Changing a nanobody against a Hyphomicrobiales Transfer Agent protein

Target, Transfer Agent from Hyphomicrobiales (possibly a single domain of the protein): MANKYRGEIDAKFDGRTYTLCLTLGALAELESAFEVDNLLDLTERFRQGSFRADDMIRILGAGLRGGGHCLSNDDVAEIRADGGITGIATCVSELLNATFASDEVIIPPQNAPESAPINQ

Starting nanobody (VHH), numbered sequentially along the chain: QVQLQESGGGLVQAGGSLRLSCAASGSIVSRYAMDWDRQAPGKQRELVATILMLGFLIYADSVKGRFTISRDNAKNTVYLQMNSLKPEDTAVYYCNAHRLSPGGDLERYWGQGTQVTVSS

Predicted structure:
Amino acid sequence: MANKYRGEIDAKFDGRTYTLCLTLGALAELESAFEVDNLLDLTERFRQGSFRADDMIRILGAGLRGGGHCLSNDDVAEIRADGGITGIATCVSELLNATFASDEVIIPPQNAPESAPINQ
Amino acid sequence: QVQLQESGGGLVQAGGSLRLSCAASGSIVSRYAMDWDRQAPGKQRELVATILMLGFLIYADSVKGRFTISRDNAKNTVYLQMNSLKPEDTAVYYCNAHRLSPGGDLERYWGQGTQVTVSS
Repeated sequence: MANKYRGEIDAKFDGRTYTLCLTLGALAELESAFEVDNLLDLTERFRQGSFRADDMIRILGAGLRGGGHCLSNDDVAEIRADGGITGIATCVSELLNATFASDEVIIPPQNAPESAPINQ
Repeated sequence: QVQLQESGGGLVQAGGSLRLSCAASGSIVSRYAMDWDRQAPGKQRELVATILMLGFLIYADSVKGRFTISRDNAKNTVYLQMNSLKPEDTAVYYCNAHRLSPGGDLERYWGQGTQVTVSS
């Protein structure tokens, strides 16, 4: 399902599992929508308490489309997730973390048999 | 196993301040979303504040500008600074930690709660 080395995550919405990914196209979409030069500037804005539901819709929508799902932001606004708003917020935060942390040295064992990817 | 312990509750007069602490076992505060929820007698549990793994902040409208959530990763502790307290803030306050499992299910762990009582 999700390949964490590609910055993918799985999340359940309306009882169905979706794979989300912030592809280069998704990143460009978000930079344009938020009028930022890069998403690292956007994360600092969110750390200062300006993280709103509309921000989550935009990021979730870009991630769902990057994961191959044909959902508009209007469709995303109607999504129901376990845990409600904090569940959605956690999904968005984990999607962004998977995108930025994929550049970190999270290397699977070089000589080990094929196994599940190592999370942090 | 994730274990959470709240402290810092008590009795305070309206207009006063309290600081709640949530100590976590292990080094999980930086790797999980951390919430404060509250439940008054006979009422449903409600979200108060969330700090996400990237530091993004969410507050309930009823506490914006009065409460501040923060965390100290070195101490593996989350705080809730509560200012300008009102009698309607009286409740048991719960800390919880949550994240997405690899399959996209929401994992959530709760503390035992701490009583906050605001007298008029």

None of these binders has been made or tested, and all structures and binding effects are computed predictions.

1. Once p.Leu54Phe + p.Gly104Met + p.Asp105Trp is made in the starting design, the predicted interaction with the target is severely undermined. In CDR2, Leu54 rests against target Leu96 and Asn97 and hydrogen-bonds through its backbone to target Arg47. In CDR3, Gly104 skims target residues 10 to 12, and Asp105 forms a salt bridge with target Lys12. Tryptophan cannot supply that charge, and all the replacements add bulk, but no reliable pose emerges to show which matters. The starting design remains the current lead.

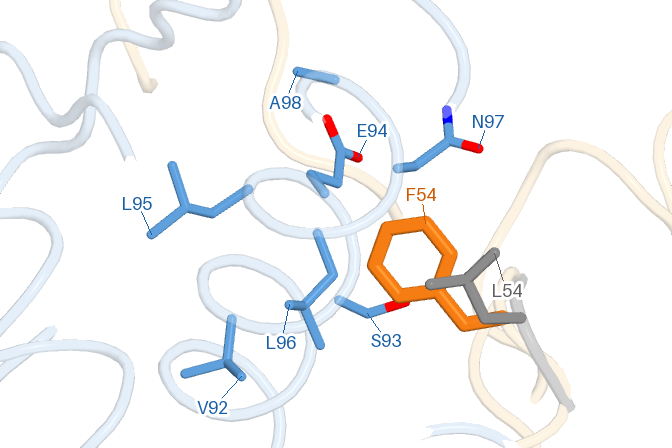
The p.Leu54Phe change laid onto the earlier pose near target Leu96 and Asn97, with the old side chain gray, the new one orange and target residues blue. These views use one predicted model apiece and draw its polar contacts as dashes; the text counts only contacts that most of the models share.

2. In the p.Ile58Trp variant, the modelled interaction is greatly weakened. Ile58, in CDR2, lies against target Phe51, a natural hydrophobic pairing. Tryptophan is also hydrophobic, yet the variant finds no convincing placement, which suggests that its fused rings are too large or the wrong shape here. Ile58 stays.

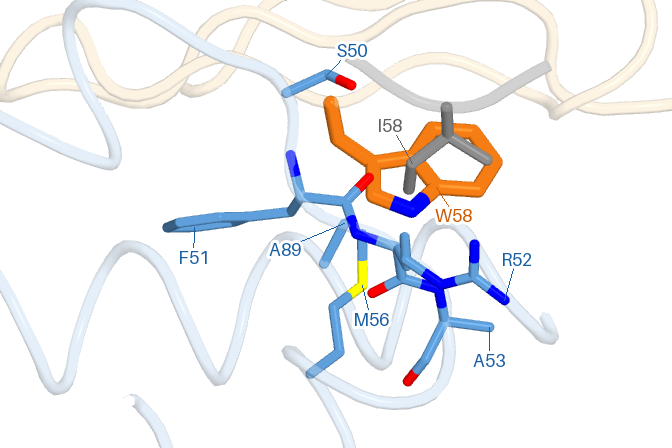
The p.Ile58Trp change with target Phe51, Arg52 and Met56.

3. When p.Asp35Gly + p.Phe56Gly + p.Leu100Ile is modelled, the complex is strongly destabilized and loses its defined pose. Asp35 in CDR1 only grazes target Thr86, and Leu100 in CDR3 contacts target Cys91 and Glu94. Phe56 in CDR2 nestles among target Thr43, Phe46, Arg47, Phe51 and Leu96. Stripping its ring from that largely hydrophobic patch is the likeliest cause, though the other changes may contribute. None is kept.

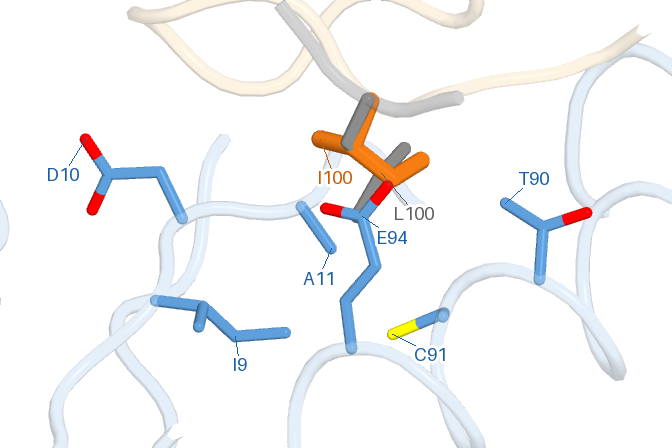
The p.Leu100Ile change with target Thr90, Cys91 and Glu94.

4. Predicted binding, given p.Met53His + p.Gly103Met + p.Gly104Lys, drops. Met53 in CDR2 lies along target Glu94 and Asn97, while the two CDR3 glycines brush the target strands around Asp10. The variant has no dependable pose. Histidine may follow the helix surface less well than flexible methionine, or the loop may need the backbone freedom of glycine. The current lead stands.

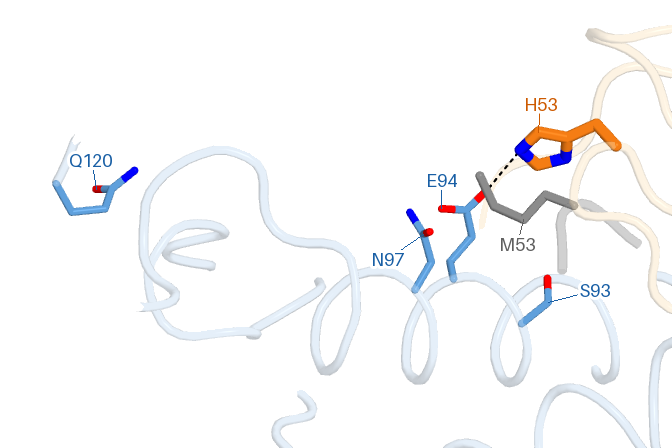
The p.Met53His change with target Ser93, Glu94 and Asn97.

5. Once p.Gly55Glu + p.Pro102Lys + p.Gly104Gln is made, the predicted interaction is badly undermined. Gly55 in CDR2 is at the edge of target Arg47, and Pro102 and Gly104 in CDR3 lightly touch target Asp10. Glutamate near arginine and lysine near aspartate look complementary, but no credible complex results. These faint contacts do not explain the loss, although Gly104 is again among the residues replaced. The changes are discarded.

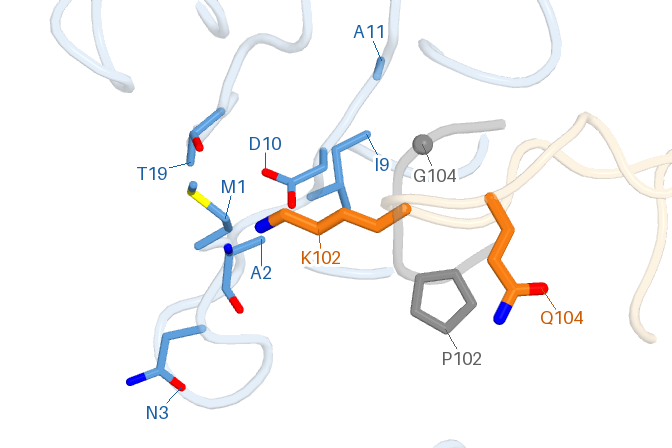
The p.Gly104Gln and p.Pro102Lys changes laid onto the earlier pose near target Ile9, Asp10 and Ala11.

6. In the p.Phe56Tyr + p.Asp105Asn + p.Arg108Asn variant, the computed interaction is much weaker, with no trustworthy pose. Tyrosine brings a hydroxyl to the hydrophobic patch that holds CDR2 Phe56. In CDR3, Asn105 lacks the charge that pairs with target Lys12, and Asn108 is shorter than the arginine that hydrogen-bonds to target Thr86. Any of these could be costly, and none goes forward.

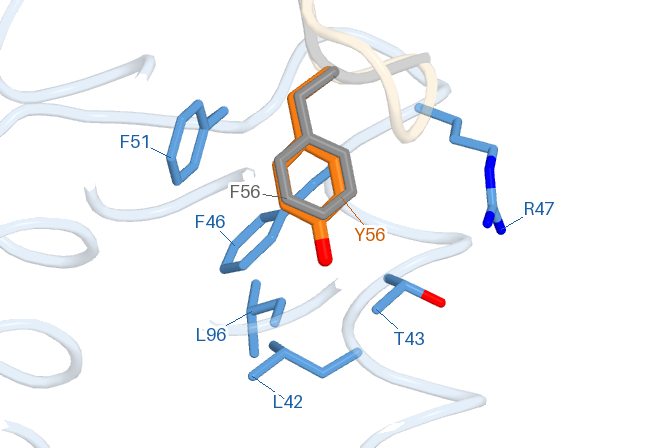
The p.Phe56Tyr change laid onto the earlier pose among target Thr43, Phe46, Phe51 and Leu96.

7. When p.Gly55Asp is modelled, the complex is stabilized. Where glycine hardly reaches target Arg47, aspartate now rests against it. Their opposite charges may help, though no salt bridge appears. Nearby in CDR2, Phe56 gains contact with target Ser93, and Leu57 forms a backbone-to-backbone hydrogen bond with target Phe46, so the benefit may come partly from how the whole loop settles. This design becomes the current lead.

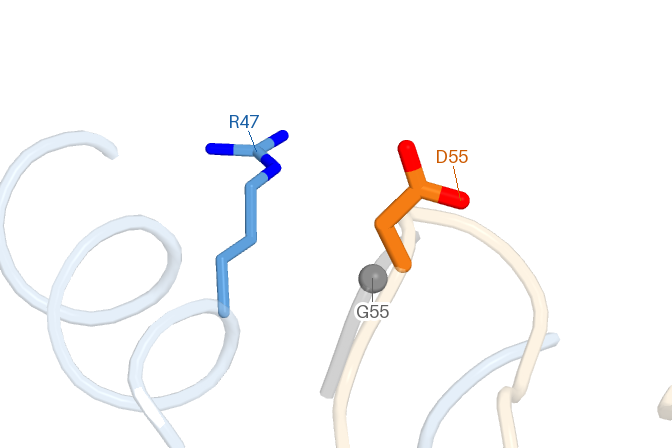
The p.Gly55Asp change beside target Arg47.

8. Predicted binding, given p.Leu106Gly, drops steeply. In the current lead, this CDR3 leucine leans on target Asp82, and without it the nanobody has no reliable placement. That is a large effect for a modest contact, so the side chain may also support the shape of CDR3, which glycine would loosen. Leu106 is retained.

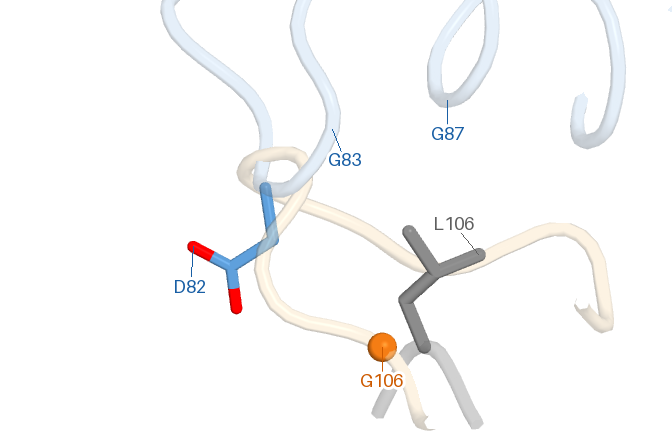
The p.Leu106Gly change laid onto the earlier pose near target Asp82, Gly83 and Gly87.

9. Once p.His98Asn is made, the predicted interaction is roughly preserved. His98 in CDR3 hydrogen-bonds to target Thr90, whereas the smaller asparagine sits against target Thr86 and Thr90 without that bond. The pose shifts, bringing binder Ile58 onto target Met56 and binder Leu106 onto target Gly87 and Thr90. Meanwhile, binder Leu47 and Arg108 lose their interactions with target Thr86, and binder Phe56 leaves target Ser93. Gains and losses appear to cancel, and the current lead keeps His98.

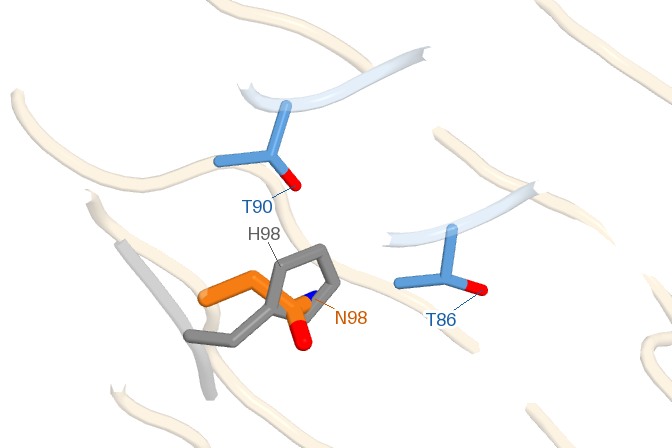
The p.His98Asn change with target Thr86 and Thr90.

10. In the p.Ala33Val + p.Leu57Ile + p.Ile58Tyr variant, the modelled interaction is strengthened. Val33 in CDR1 makes real contact with target Thr90, which alanine only skims. In CDR2, Ile57 keeps the backbone bond to target Phe46 and trades contact with target Arg47 for Gly49. Tyr58 extends beyond target Phe51 to Arg52, Met56 and Ile85, so a single ring seems to fit where tryptophan does not. As the pose shifts, binder Asp35 hydrogen-bonds to target Thr86, the backbone of binder Met53 bonds to target Ser93, and binder Tyr59 meets target Gly49, while contacts from binder Leu47, Leu52 and Phe56 thin out. No single change can be credited, and all three enter the current lead.

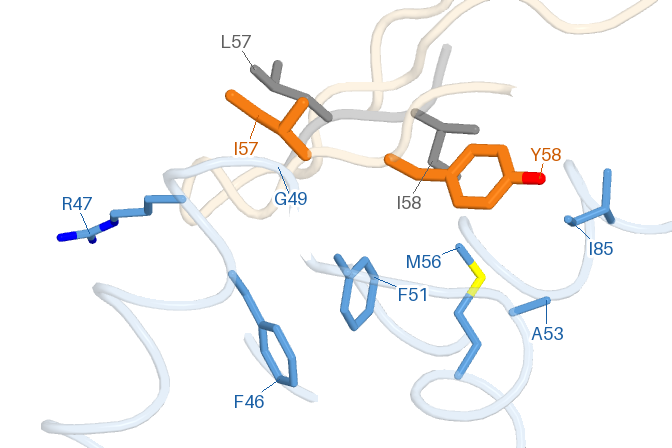
The p.Ile58Tyr and p.Leu57Ile changes with target Phe46, Gly49, Phe51, Met56 and Ile85.

11. When p.Met53Tyr + p.Leu54Gly + p.Tyr58Gly is modelled, the complex is heavily destabilized and its pose becomes uncertain. The glycines remove the packing of Leu54 on target Leu96, Asn97 and Phe100, along with the broad contact of Tyr58. Tyrosine also puts a rigid ring where Met53 follows target Ser93, Glu94 and Asn97. Losing so much CDR2 surface probably explains the result, and the current lead is unchanged.

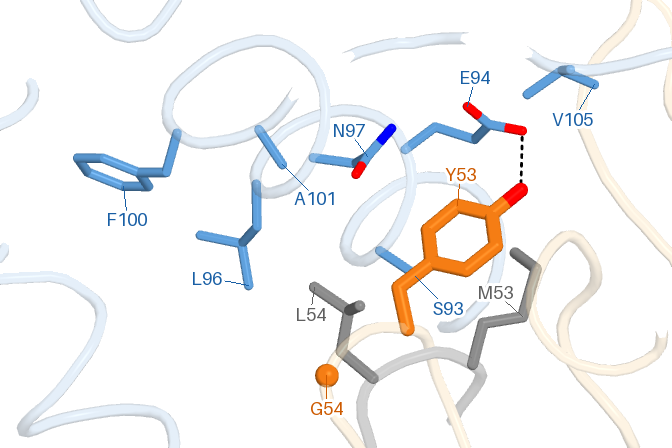
The p.Met53Tyr and p.Leu54Gly changes with target Ser93, Glu94, Leu96, Asn97 and Phe100.

12. Predicted binding, given p.Gly103Ser, stays about level. Like glycine, serine at this CDR3 position only brushes target Asp10, Lys12 and Thr17. Elsewhere, the backbone bond from binder Leu54 to target Arg47 is lost, at little apparent cost. The position seems to have room for a small side chain without profiting from it, so Gly103 stays.

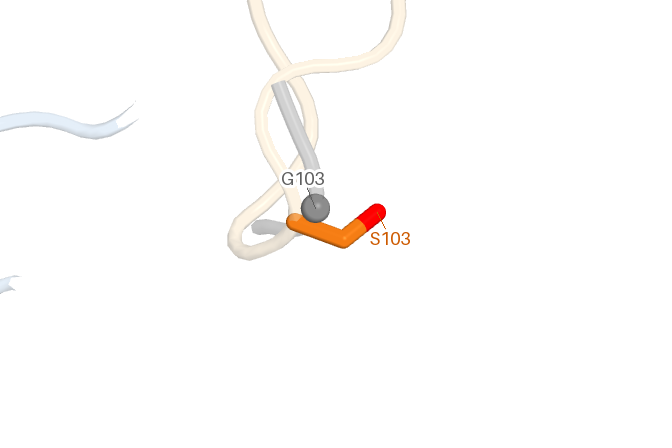
The p.Gly103Ser change, with no target residue near enough to be drawn.

13. Once p.Ile57Ala + p.Tyr58Leu + p.His98Asn is made, the predicted interaction is sharply undermined, leaving no dependable pose. The CDR3 asparagine is tolerated alone in design 9, so suspicion falls on CDR2. Alanine offers less surface to target Gly49, and leucine may not span target Phe51, Arg52, Met56 and Ile85 as tyrosine does. The set is not carried forward.

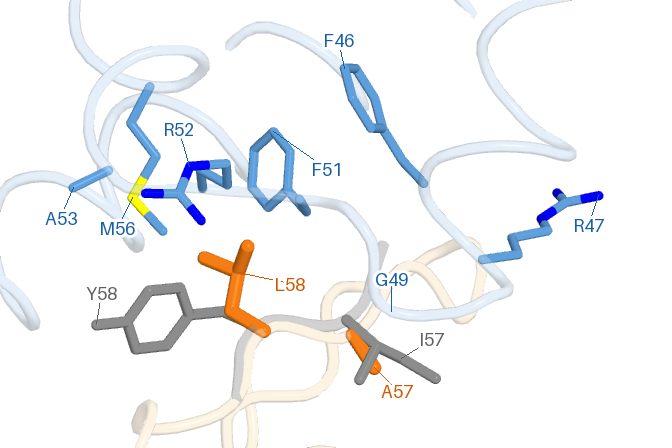
The p.Tyr58Leu and p.Ile57Ala changes laid onto the earlier pose near target Phe46, Gly49, Phe51 and Met56.

14. In the p.Asp55Gly + p.His98Asn + p.Pro102Asp variant, the computed interaction is stronger. Returning to glycine at CDR2 position 55 leaves only light contact with target Phe46 and Arg47. In CDR3, Asn98 again sits against target Thr86 and Thr90 without histidine's hydrogen bond. Asp102 replaces a proline that scarcely touches target Asp10 and forms a salt bridge with target Lys4, although binder Arg99 now also lies near that lysine, a like-charge pairing. The bridge is a plausible source of the gain but is not tested alone. This design becomes the current lead, showing that the earlier helpful Asp55 is dispensable in this setting.

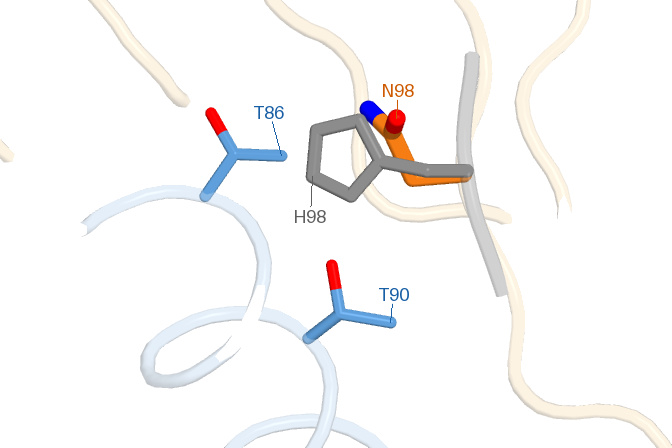
The p.His98Asn change beside target Thr86 and Thr90.

15. When p.Leu52Trp + p.Tyr58Trp + p.Asn98Phe is modelled, the complex is greatly destabilized. Leu52 in CDR2 fits against target Phe51 and Ser93, Tyr58 also covers that phenylalanine, and Asn98 in CDR3 meets target Thr86 and Thr90. Larger aromatic groups at these close contacts probably crowd the interface, though no reliable pose confirms it. Tryptophan at position 58 also fares poorly alone in design 2. The current lead stands.

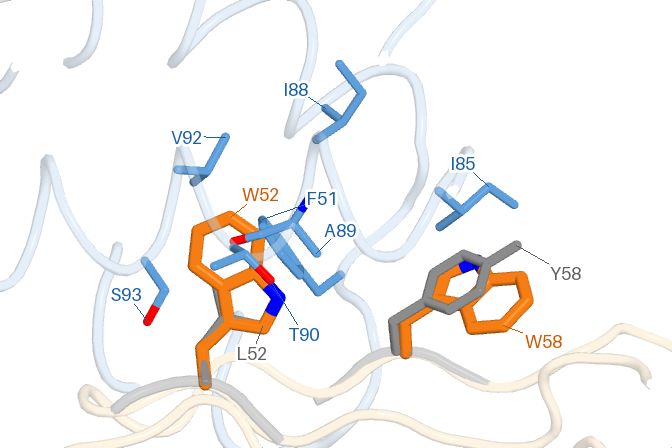
The p.Leu52Trp and p.Tyr58Trp changes laid onto the earlier pose near target Phe51, Ile85, Ala89 and Ser93.

16. Predicted binding, given p.Gly104Ser, falls a long way. In the current lead, this CDR3 glycine makes a backbone-to-backbone hydrogen bond with target Lys12, and even serine leaves the complex without a settled pose. The loop may need a backbone angle or a close approach that only glycine allows, which would also fit the losses in designs 1, 4 and 5. Gly104 is kept.

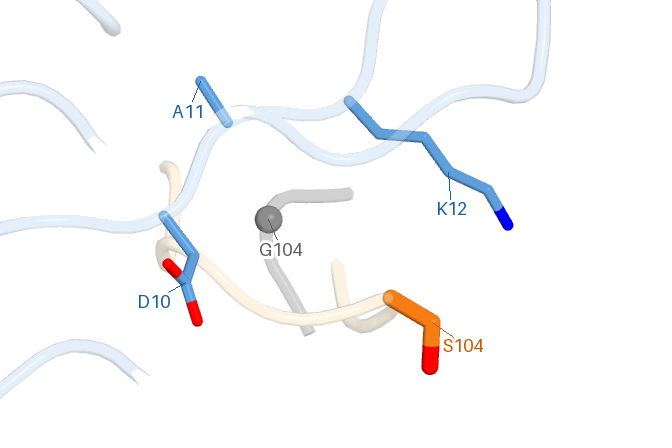
The p.Gly104Ser change laid onto the earlier pose near target Asp10, Ala11 and Lys12.

17. Once p.Met53Gly + p.Phe56Val + p.Gly103Glu is made, the predicted interaction is deeply undermined, and no convincing pose remains. In CDR2, glycine gives up methionine's packing on target Ser93, Glu94 and Asn97, and valine is probably too short to fill the space among target Thr43, Phe46, Phe51 and Leu96. Any attraction between the new CDR3 glutamate and nearby target Lys12 does not compensate. None of the changes is adopted.

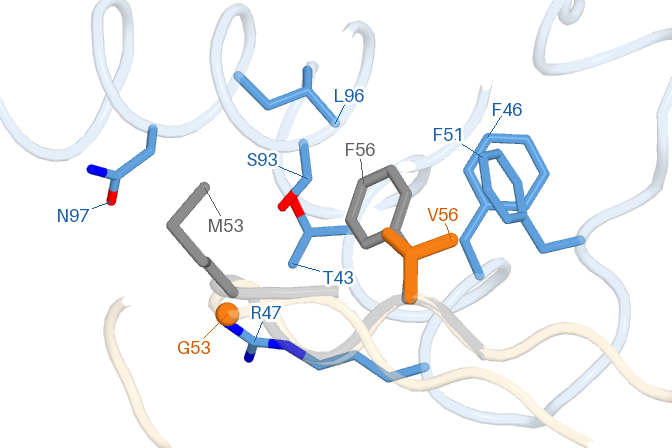
The p.Phe56Val and p.Met53Gly changes laid onto the earlier pose with target Phe46, Phe51, Ser93, Leu96 and Asn97.

18. In the p.Leu54Tyr + p.Gly104Ser + p.Asp105Glu variant, the modelled interaction is far weaker and the placement unreliable. Tyrosine enlarges the CDR2 residue that rests on target Leu96 and Phe100, and glutamate lengthens the CDR3 acid paired with target Lys12. Because the neighbouring Ser104 is enough to cause such a loss in design 16, little can be inferred about the other two changes. The current lead is retained.

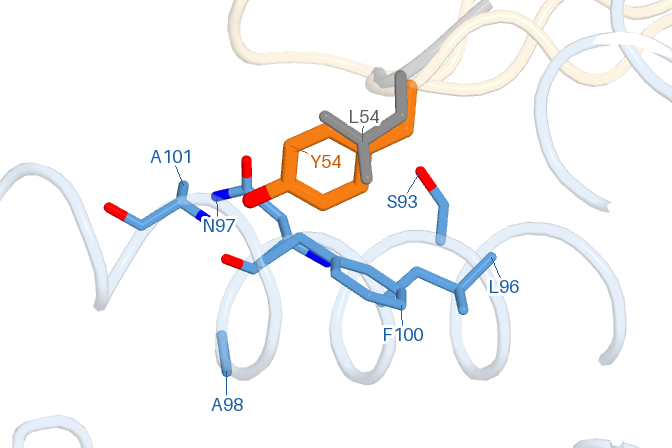
The p.Leu54Tyr change laid onto the earlier pose near target Leu96, Asn97 and Phe100.

The best design overall is design 14, which has a confidently modelled interface and is predicted to bind far better than the start. It carries p.Ala33Val + p.Leu57Ile + p.Ile58Tyr + p.His98Asn + p.Pro102Asp.

Final sequence: QVQLQESGGGLVQAGGSLRLSCAASGSIVSRYVMDWDRQAPGKQRELVATILMLGFIYYADSVKGRFTISRDNAKNTVYLQMNSLKPEDTAVYYCNANRLSDGGDLERYWGQGTQVTVSS

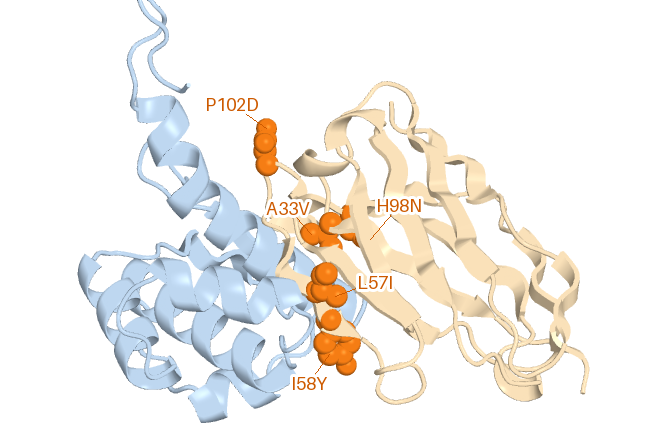
The whole final complex, with the target pale blue, the binder pale orange and the side chains that differ from the start as orange spheres.

For this target, the predictions favor a hydrophobic CDR2 spread over the surface around target Phe46, Phe51 and Leu96. On the binder, that means leucines at 52 and 54, methionine at 53, phenylalanine at 56, isoleucine at 57 and tyrosine at 58, with backbone hydrogen bonds securing the loop. Position 55 can be glycine or aspartate. Target Thr86 and Thr90 suit compact partners, here binder Val33, Asp35 and either asparagine or histidine at 98. In CDR3, the models favor leucines at 100 and 106 against the target helix, glycine at 104, and aspartates at 102 and 105 facing target Lys4 and Lys12.

The clearest things to avoid, each predicted to be damaging alone, are tryptophan at binder position 58, glycine at 106 and even a side chain as small as serine at 104. Shrinking the CDR2 hydrophobic residues, crowding in more large rings or removing the charge at 105 also looks unfavorable, though that evidence comes only from combined changes.